# Reading an antibody interface on a bacterial BON domain

The binder covers a patch of the target built mostly from helices, with one connecting loop and the edge of a strand. The patch is rich in positively charged and polar side chains, with a few aromatic ones among them. The target is a bacterial BON domain-containing protein, and the sequence shown may be only one domain of it.

Target sequence: MADPADVEATKYLRREFNRRQIDVTQADLRVMHHVAYIRGSLKAYKGGPPDLRKECENIAGYLKQTGRVKDVVIDCSFRA

The binder is an antibody Fv, a heavy-chain and a light-chain variable domain.

Starting design: VH: QVQLQESGAELVRPGASVKLSCKASGYTFDLGEFNWVKQRPGQGLEWIGNIYPYDGKTNYNQKFKDKATLTVDKSSNTAYIQLSSPTSEDSAVYYCTRFKGDIGYWGQGTTLTVSA VL: DIQLTQSPALMSASPGEKVTMTCSASSSVYYMYWYQQKPRSSPKPWIYLTSNLASGVPARFSGSGSGTSYSLTISSMEAEDAATYYCQQIYGELLTFGGGTKLELK

Structure prediction before any mutation:
């Protein structure tokens, strides 16, 4: 059974990607034990961020600054 | 109830090192970074830097990298800023501020006066 | 580094007037935060995530914007709204503040 706090943080993680026009359909975005995992494959939609790795690092910093997660693991590929 | 309680006003001579504190309550799991902000009389807000209480990692505004040293005591949930070699330019109110989710909460501020 | 420029630096408004102040970012951001500060007081959360009012903020306030251009609007000025307003953004773990807009009662 998933921890309610991790479920809520996973919603915020996914919202941050969607707001930045990043295609996450081939990605796995989850928070477990207050750690966010960004796995799989990411691609920016038309009009999305030009540097997808940098954008992921910005999302990670934002989640830590705002106290949503204690750490973030970026383990994904970036499709052109 | 989220609260950031800062230490009391300080009056120091130029060159005398000073250390200000910010004690947090109402935060869970030691999440969210402590941020320090300087405001001189009649001036705007300047971000000094932050410290992540979970691992003690810091980020500094380049302007303050040689002036400020940020530390944290996890057992008391208290952040510190130490100002080296204070001058009259360091006379200001120093705030701590910390997000909990989408809201950035602020301490009451500590007035530092560096006398000539 | 992202820089925030607030305009105007100083403005005044009579009771009942519509007030609009702006915050421009040197490059695109996703969220803008606003704080109200009165003399001898710490900044208070006012608007978060661009358009959401913090607890206790009167409904006459609104926030809007996207990309590099953001604004705070008061639909009808009240005497208690006289204060300095600061915009702020988060870039990774870093914070940036605008220079502030001082709003005075005319």
């Amino acid at each position: 059974m998933a921890d309610p706090a991790d479920v809520e943080a996973t919603k915020y993680l996914r919202r941050e990607f969607n707001r930045r026009q990043i295609d996450v359909t081939q990605a796995d975005l989850r928070v477990m034990h207050h750690v966010a995992y960004i796995r799989g494959s990411l691609k920016a939609y038309k009009g999305g961020p030009p540097d997808l790795r940098k954008e992921c690092e910005n999302i990670a910093g934002y989640l830590k600054q705002t106290g949503r997660v204690k750490d973030v693991v970026i383990d994904c590929s970036f499709r052109a | 109830q989220v609260q950031l309680q800062e230490s009391g006003a300080e009056l120091v001579r130029p060159g005398a090192s000073v250390k200000l504190s910010c004690k947090a309550s109402g935060y869970t799991f030691d999440l969210g970074e402590f941020n320090w902000v300087k405001q001189r009389p009649g001036q705007g807000l300047e971000w000094i830097g932050n410290i992540y209480p979970y691992d003690g990692k810091t980020n500094y505004n380049q302007k303050f990298k040689d002036k400020a040293t940020l530390t944290v005591d996890k057992s008391s949930n208290t952040a510190y800023i130490q100002l080296s070699s204070p001058t009259s330019e360091d006379s200001a109110v120093y705030y701590c501020t910390r997000f909990k989710g989408d809201i950035g909460y602020w301490g009451q501020g500590t007035t530092l006066t560096v006398s000539a | 580094d992202i820089q925030l420029t607030q305009s105007p630096a100083l403005m005044s408004a009579s009771p009942g007037e519509k007030v609009t102040m702006t915050c421009s970012a040197s490059s695109s951001v996703y969220y803008m935060y606003w704080y109200q500060q009165k003399p001898r007081s710490s900044p208070k959360p006012w608007i978060y995530l661009t358009s959401n009012l913090a607890s206790g903020v009167p409904a006459r306030f609104s926030g809007s914007g996207s990309g590099t251009s953001y604004s705070l609007t008061i639909s009808s000025m009240e005497a208690e709204d006289a204060a300095t307003y600061y915009c702020q953004q988060i870039y990774g773990e870093l914070l940036t503040f605008g220079g502030g807009t001082k709003l005075e009662l005319k």

Residues are numbered sequentially along each chain shown. All structures and all effects on binding described here were computed by a structure prediction model; none was measured in a laboratory.

In the starting model, the light chain sat over target helix residues Glu16, Arg19, Arg20, Glu55 and Tyr62. The heavy chain covered Lys64, Gln65 and Thr66 and the loop from Gly67 to Lys70. Each candidate below was made from the best design so far, and replaced it only if its predicted binding was better.

## The tip of heavy-chain CDR-H3

The first candidate carried heavy-chain Gly101Asp. Gly101 had paired with target Thr66 through a backbone-to-backbone hydrogen bond. Scoring Gly101Asp suggested much poorer binding to the target, so the starting design stayed in place. The model gave no reliable placement for Asp101. A negative charge might have been expected to suit nearby Arg68, so the contacts do not explain the result.

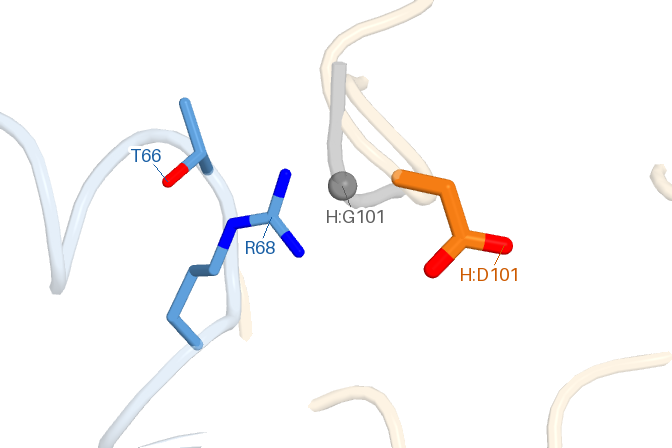
Heavy-chain Gly101Asp laid onto the earlier design's pose, with the old side chain gray, the new one orange and target residues Thr66 and Arg68 blue. Throughout, dashed lines are the polar contacts of just the one model drawn; the text counts only contacts that most of the models share.

The next candidate joined heavy-chain Gly101Leu to light-chain Tyr91Lys. Gly101 made the same backbone bond to Thr66, while Tyr91 hydrogen-bonded to target Lys54 and packed against Asn58. In the Gly101Leu/Tyr91Lys variant, the predicted bond with the target was much weaker than in the best design so far, which was kept. Neither new residue was placed reliably. Lys91 may have been repelled by the like charge of Lys54, but the pair cannot be separated.

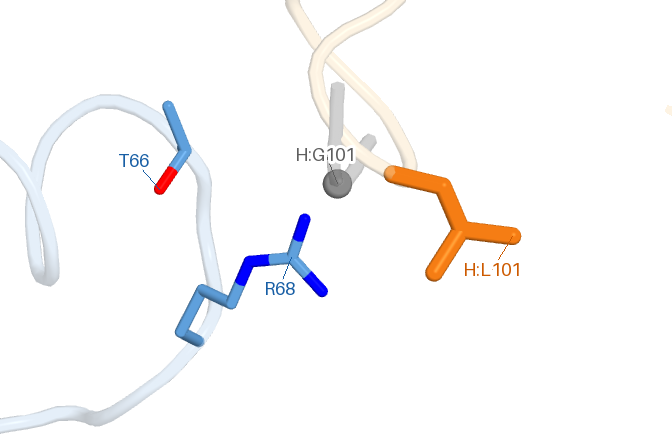
Heavy-chain Gly101Leu laid onto the earlier design's pose, near target residues Thr66 and Arg68.

## Heavy-chain CDR-H2 and its CDR-H3 neighbours

Heavy-chain Tyr52Phe came next. Tyr52 lay against target Lys64 and Lys70, and its side chain hydrogen-bonded to the backbone of Val69 and Lys70. In simulations of the complex, the Tyr52Phe variant was predicted to bind less favorably than the best design so far, which again stayed. Phe52 rested on Lys64 and Gln65 and made neither hydrogen bond. Phenylalanine is tyrosine without the hydroxyl, so the loss of that polar group probably mattered, although contacts elsewhere shifted too.

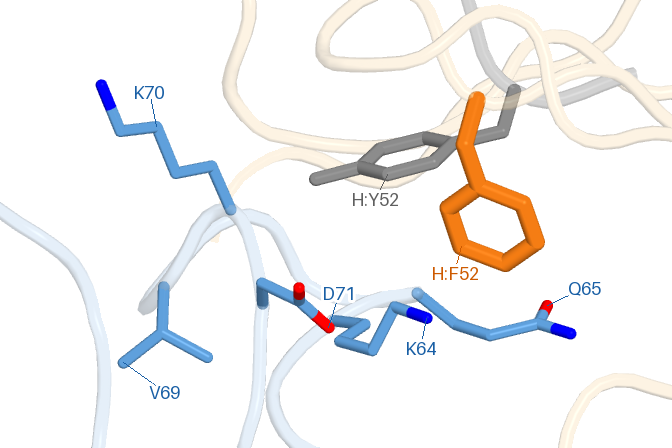
Heavy-chain Tyr52Phe among target residues Lys64, Gln65, Val69, Lys70 and Asp71.

Another candidate combined heavy-chain Phe99Tyr with Gly101Asp. Phe99 packed against target Thr66, to which Gly101 was joined by its backbone. Scoring Phe99Tyr/Gly101Asp suggested much poorer binding to the target, and the starting design was retained. Neither new residue had a dependable position. Gly101Asp alone had fared similarly, so this pair says little about Tyr99.

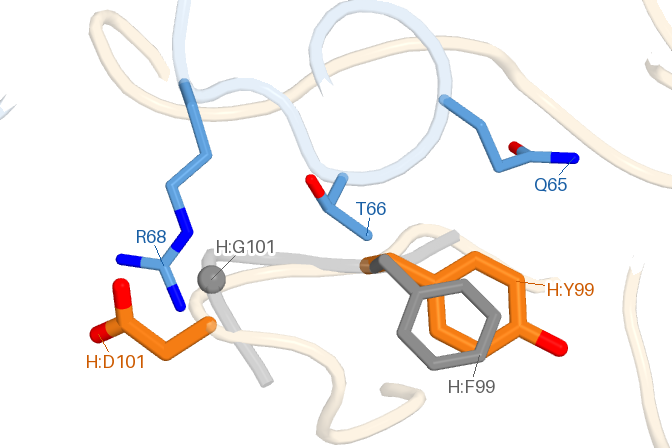
Heavy-chain Phe99Tyr and Gly101Asp laid onto the earlier design's pose, near target residues Gln65, Thr66 and Arg68.

## Light-chain CDR-L3 and the loops around it

Light-chain Glu93Ser followed. Glu93 packed on target Gly61, formed a salt bridge with Lys64 and hydrogen-bonded to Gln65 through its backbone. In the Glu93Ser variant, the predicted bond with the target was stronger than in the best design so far, and Ser93 was carried forward. Ser93 kept the Gly61 packing and the backbone bond to Gln65 but lost the salt bridge. The listed contacts therefore do not account for the gain.

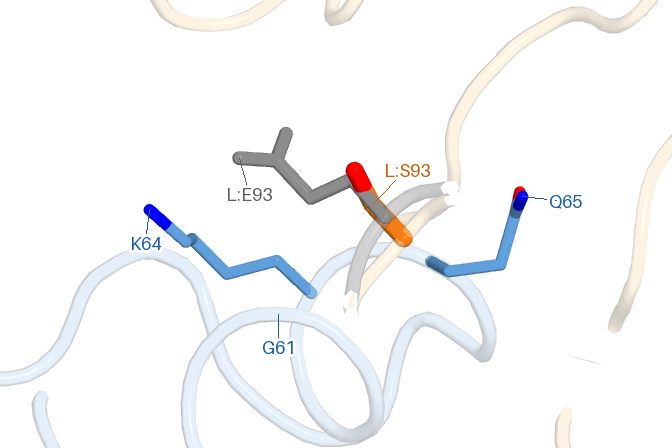
Light-chain Glu93Ser beside target residues Gly61, Lys64 and Gln65.

On this new background, heavy-chain Tyr52Phe was paired with Lys100Glu. Tyr52 still made its contacts with Lys64, Val69 and Lys70, whereas Lys100 only grazed Thr66. In simulations of the complex, the Tyr52Phe/Lys100Glu variant was predicted to bind far less favorably than the best design so far, and was dropped. No trustworthy contacts emerged for either residue. Phe52 again lacked the hydroxyl, and Glu100 reversed a charge, but their shares cannot be divided.

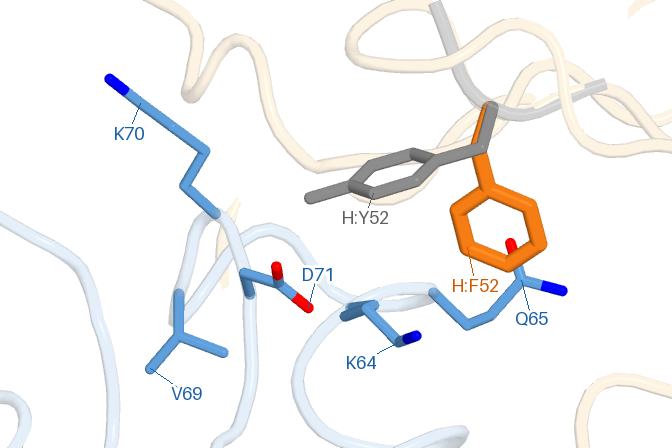
Heavy-chain Tyr52Phe laid onto the earlier design's pose, near target residues Lys64, Gln65, Val69, Lys70 and Asp71.

The following candidate held heavy-chain Lys100Thr and light-chain Tyr30Ser. Lys100 had its slight contact with Thr66. Tyr30 bonded to target Arg19 through its backbone, packed on Arg20 and hydrogen-bonded to Glu55. Scoring Lys100Thr/Tyr30Ser suggested much poorer binding to the target, so the Ser93 design stood. Thr100 still grazed Thr66, while Ser30 kept only a hydrogen bond to Arg20. Serine's small size may explain the lost packing, though Lys100Thr may also have contributed.

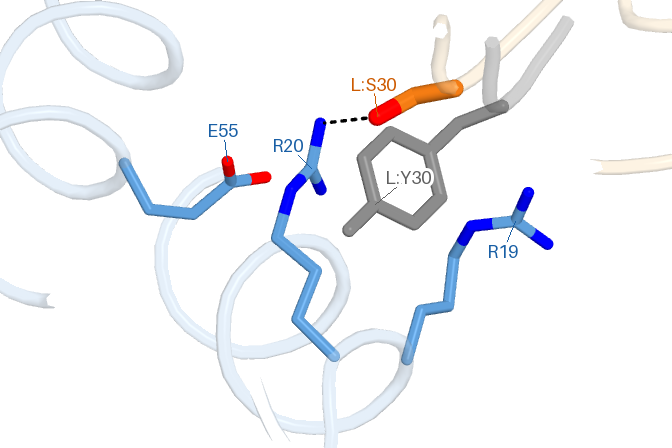
Light-chain Tyr30Ser near target residues Arg19, Arg20 and Glu55.

## Heavy-chain CDR-H1 beside CDR-H3

Heavy-chain Glu33Tyr and Gly101Asp were then combined. Glu33 packed on target Gln65 and shared a backbone-to-backbone hydrogen bond with it; Gly101 had its equivalent bond to Thr66. In the Glu33Tyr/Gly101Asp variant, the predicted bond with the target was stronger than in the best design so far, and both replacements were kept. Tyr33 packed on Lys64 and Gln65. Asp101 retained the Thr66 bond and added packing and a salt bridge with Arg68. Opposite charges plausibly helped at Arg68, but the pair shares the credit, and Gly101Asp alone had fared badly in the starting design.

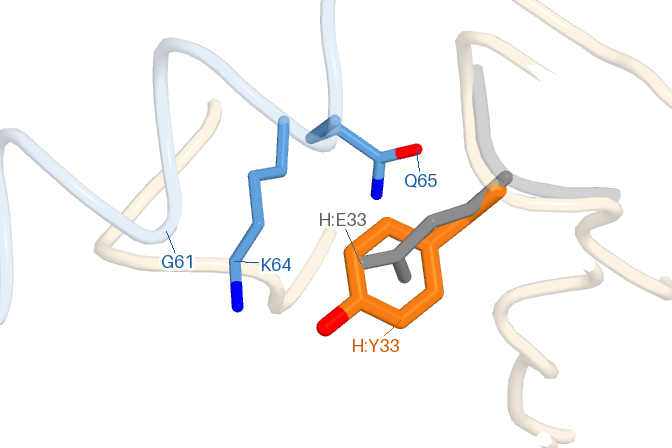
Heavy-chain Glu33Tyr with target residues Gly61, Lys64 and Gln65.

Heavy-chain Tyr33Asp then changed that position alone. Tyr33 was packed on target Lys64 and Gln65. In simulations of the complex, the Tyr33Asp variant was predicted to bind less favorably than the best design so far, which was left unchanged. Asp33 touched Gln65 but not Lys64, probably because it is smaller than tyrosine. A light-chain bond from Ser93 to the backbone of Gly61 also disappeared.

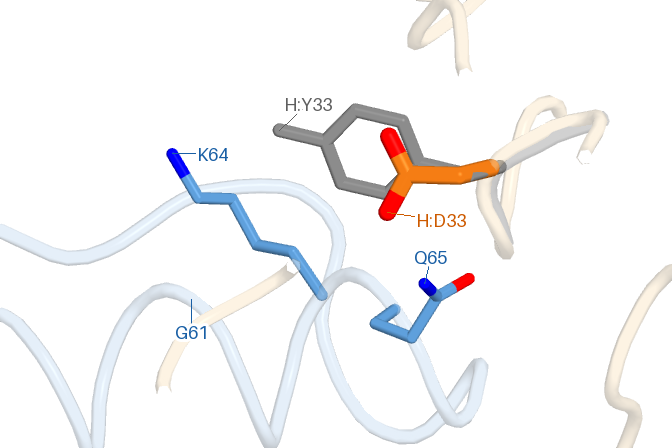
Heavy-chain Tyr33Asp with target residues Gly61, Lys64 and Gln65.

Next came heavy-chain Asp101Glu with light-chain Tyr91Ile. Asp101 held Thr66 and Arg68, and Tyr91 packed on and hydrogen-bonded to target Asn58. Scoring Asp101Glu/Tyr91Ile suggested roughly unchanged binding to the target, so neither was adopted. Glu101 kept its backbone bond to Thr66 and its packing on Arg68 but not the salt bridge. Ile91, which has no polar side-chain group, lost the hydrogen bond and scarcely met Asn58. The contacts do not show why these losses cost so little.

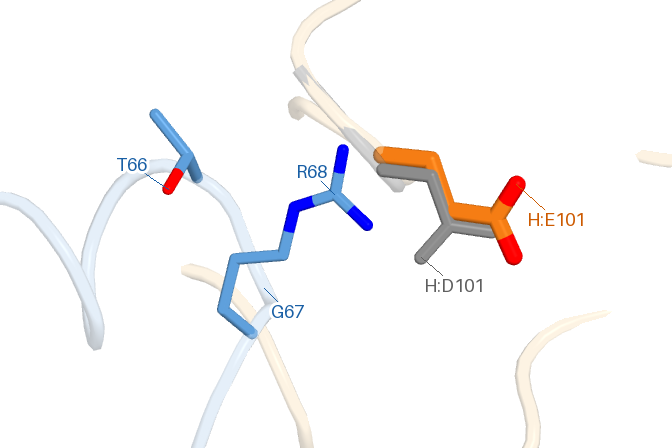
Heavy-chain Asp101Glu near target residues Thr66, Gly67 and Arg68.

## The heavy-chain centre and the light-chain CDR-L1 edge

Heavy-chain Asn35Val and Tyr52Trp were tried together. Asn35 hydrogen-bonded to target Gln65, while Tyr52 packed on Lys64 and Lys70 and bonded to the loop backbone at Val69 and Lys70. In the Asn35Val/Tyr52Trp variant, the predicted bond with the target was weaker than in the best design so far, which was kept. Val35 merely skimmed Gln65. Trp52 preserved the packing but not the hydrogen bonds. Lost polar contacts are a likely cause, at one position or both.

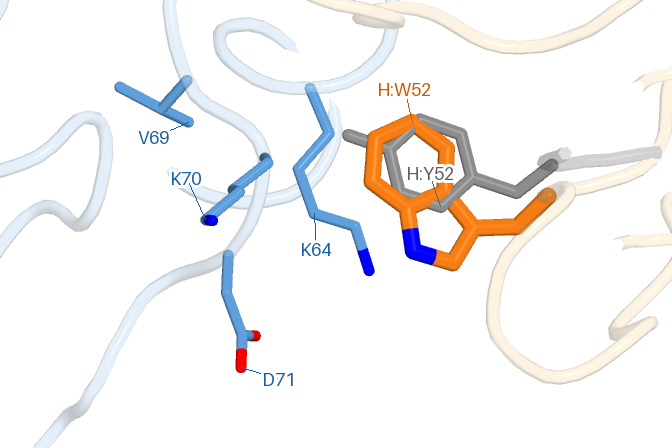
Heavy-chain Tyr52Trp among target residues Lys64, Val69, Lys70 and Asp71.

Light-chain Tyr31Ile was tested alone. Tyr31 hydrogen-bonded to target Glu16 and packed on Glu16, Arg19 and Tyr62. In simulations of the complex, the Tyr31Ile variant was predicted to bind about as favorably as the best design so far, and was not carried forward. Ile31 still packed on Arg19 and Tyr62 but, being nonpolar, lost the hydrogen bond to Glu16. A new salt bridge between heavy-chain Asp102 and target Arg15 may have offset this.

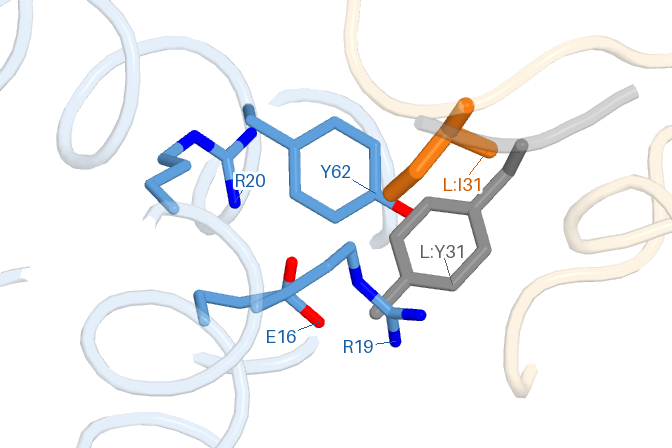
Light-chain Tyr31Ile near target residues Glu16, Arg19, Arg20 and Tyr62.

Heavy-chain Asp102Trp and light-chain Tyr30Trp formed another candidate. Asp102 had a backbone-to-backbone bond with target Thr66 and a salt bridge with Arg68, and Tyr30 touched Arg19, Arg20 and Glu55. Scoring Asp102Trp/Tyr30Trp suggested poorer binding to the target, so the best design so far remained. Trp102 packed broadly on Tyr12, Tyr62, Thr66 and Arg68 but gave up both earlier bonds. Trp30 kept its bond to Glu55 and lost the backbone bond to Arg19. Added aromatic surface apparently did not repay the lost polar contacts, though the pair hides each share.

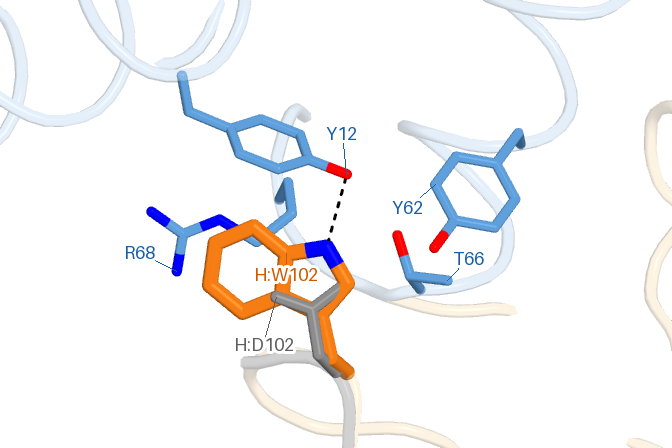
Heavy-chain Asp102Trp surrounded by target residues Tyr12, Tyr62, Thr66 and Arg68.

## Around the target loop and Gln65

Heavy-chain Leu31Ile was joined to light-chain Tyr30Asn. Leu31 packed on target Gly67, Val69 and Lys70; Tyr30 had its usual contacts with Arg19, Arg20 and Glu55. In the Leu31Ile/Tyr30Asn variant, the predicted bond with the target was about as strong as in the best design so far, which was not replaced. Ile31, similar in size and equally nonpolar, kept its predecessor's contacts and added His34. Asn30 retained only the backbone bond to Arg19.

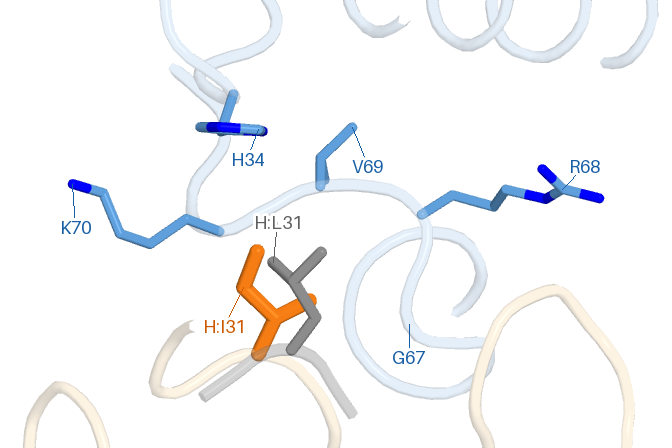
Heavy-chain Leu31Ile near target residues His34, Gly67, Arg68, Val69 and Lys70.

Heavy-chain Gly32Glu and Asn50Asp were introduced together. Gly32 lightly touched target Lys64, Gln65 and Gly67, and Asn50 lightly touched Gln65. In simulations of the complex, the Gly32Glu/Asn50Asp variant was predicted to bind far less favorably than the best design so far, and it was set aside. The model offered no dependable contacts for either. Glutamate's bulk in place of glycine is one possible cause, but Asp50 may have contributed.

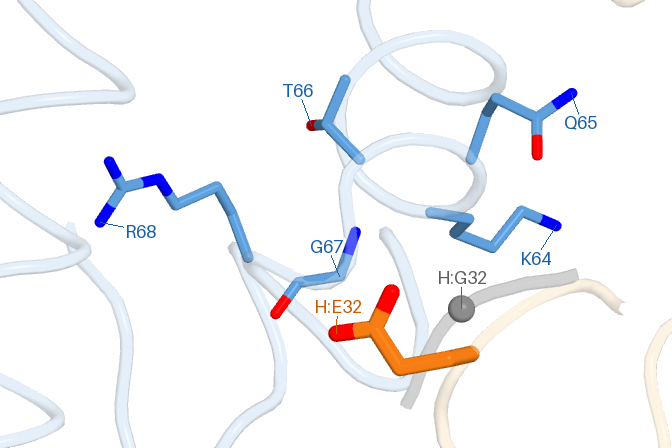
Heavy-chain Gly32Glu laid onto the earlier design's pose, near target residues Lys64, Gln65, Thr66, Gly67 and Arg68.

Heavy-chain Tyr33Ala was paired with Asp101Gly. Tyr33 packed on target Lys64 and Gln65, and Asp101 held Thr66 and Arg68. Scoring Tyr33Ala/Asp101Gly suggested roughly unchanged binding to the target, so the best design so far stayed. Ala33 reached only Gln65, and Gly101 kept just the backbone bond to Thr66. Tyr52 also lost its bonds to the loop backbone. New contacts from Leu31 to His34 and Tyr52 to Gln65 may have compensated.

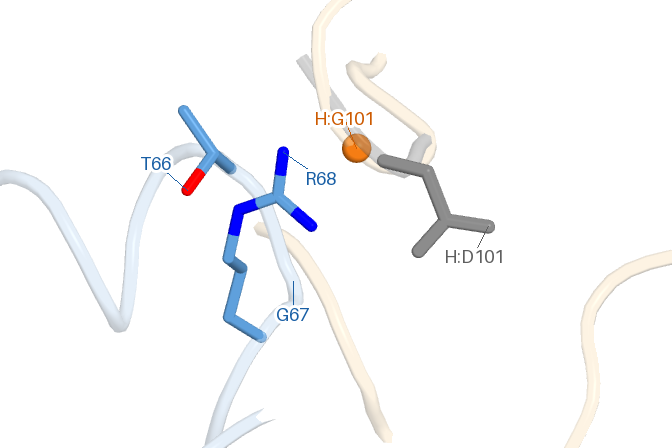
Heavy-chain Asp101Gly near target residues Thr66, Gly67 and Arg68.

## The final design and what this target wants

The best design overall carried light-chain Glu93Ser with heavy-chain Glu33Tyr and Gly101Asp. Its predicted binding was far better than that of the starting design.

Final design: VH: QVQLQESGAELVRPGASVKLSCKASGYTFDLGYFNWVKQRPGQGLEWIGNIYPYDGKTNYNQKFKDKATLTVDKSSNTAYIQLSSPTSEDSAVYYCTRFKDDIGYWGQGTTLTVSA VL: DIQLTQSPALMSASPGEKVTMTCSASSSVYYMYWYQQKPRSSPKPWIYLTSNLASGVPARFSGSGSGTSYSLTISSMEAEDAATYYCQQIYGSLLTFGGGTKLELK

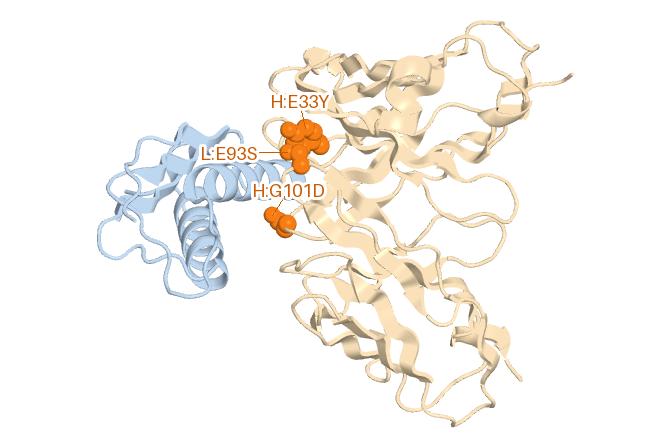
The whole final complex, with the target pale blue, the binder pale orange and the side chains that differ from the start shown as orange spheres.

The predictions favored tyrosine at heavy-chain 52, resting on Lys64 and Lys70 with a hydroxyl available to the loop backbone. Phenylalanine alone was predicted to be worse, although the Tyr33Ala/Asp101Gly candidate lost the same bonds without a clear penalty. At heavy-chain 33, tyrosine beat aspartate directly, while alanine was tolerated alongside Gly101.

Near Arg68, an acidic residue at heavy-chain 101 made chemical sense, but its value depended on the surrounding design, and glycine or glutamate also served within pairs. Asp102 and Asn35 supplied polar contacts worth keeping, though each was tested only in company. Lys100 was best left alone: both pairs that altered it fared much worse, for reasons its slight contacts do not reveal.

On the light chain, small, polar serine was favored over glutamate at position 93. Position 31 accepted isoleucine in place of tyrosine, so nonpolar packing on Arg19 and Tyr62 seemed sufficient. Position 30 was less clear: asparagine was tolerated in one pair, while serine and tryptophan appeared in poorer ones. Position 91 tolerated isoleucine in a pair, but lysine near Lys54 is a doubtful choice.

The predictions therefore advise keeping polar groups that meet the target's loop and Gln65, placing acids near Arg68 only with the whole design in view, and avoiding added acids at heavy-chain 32 and 50 together.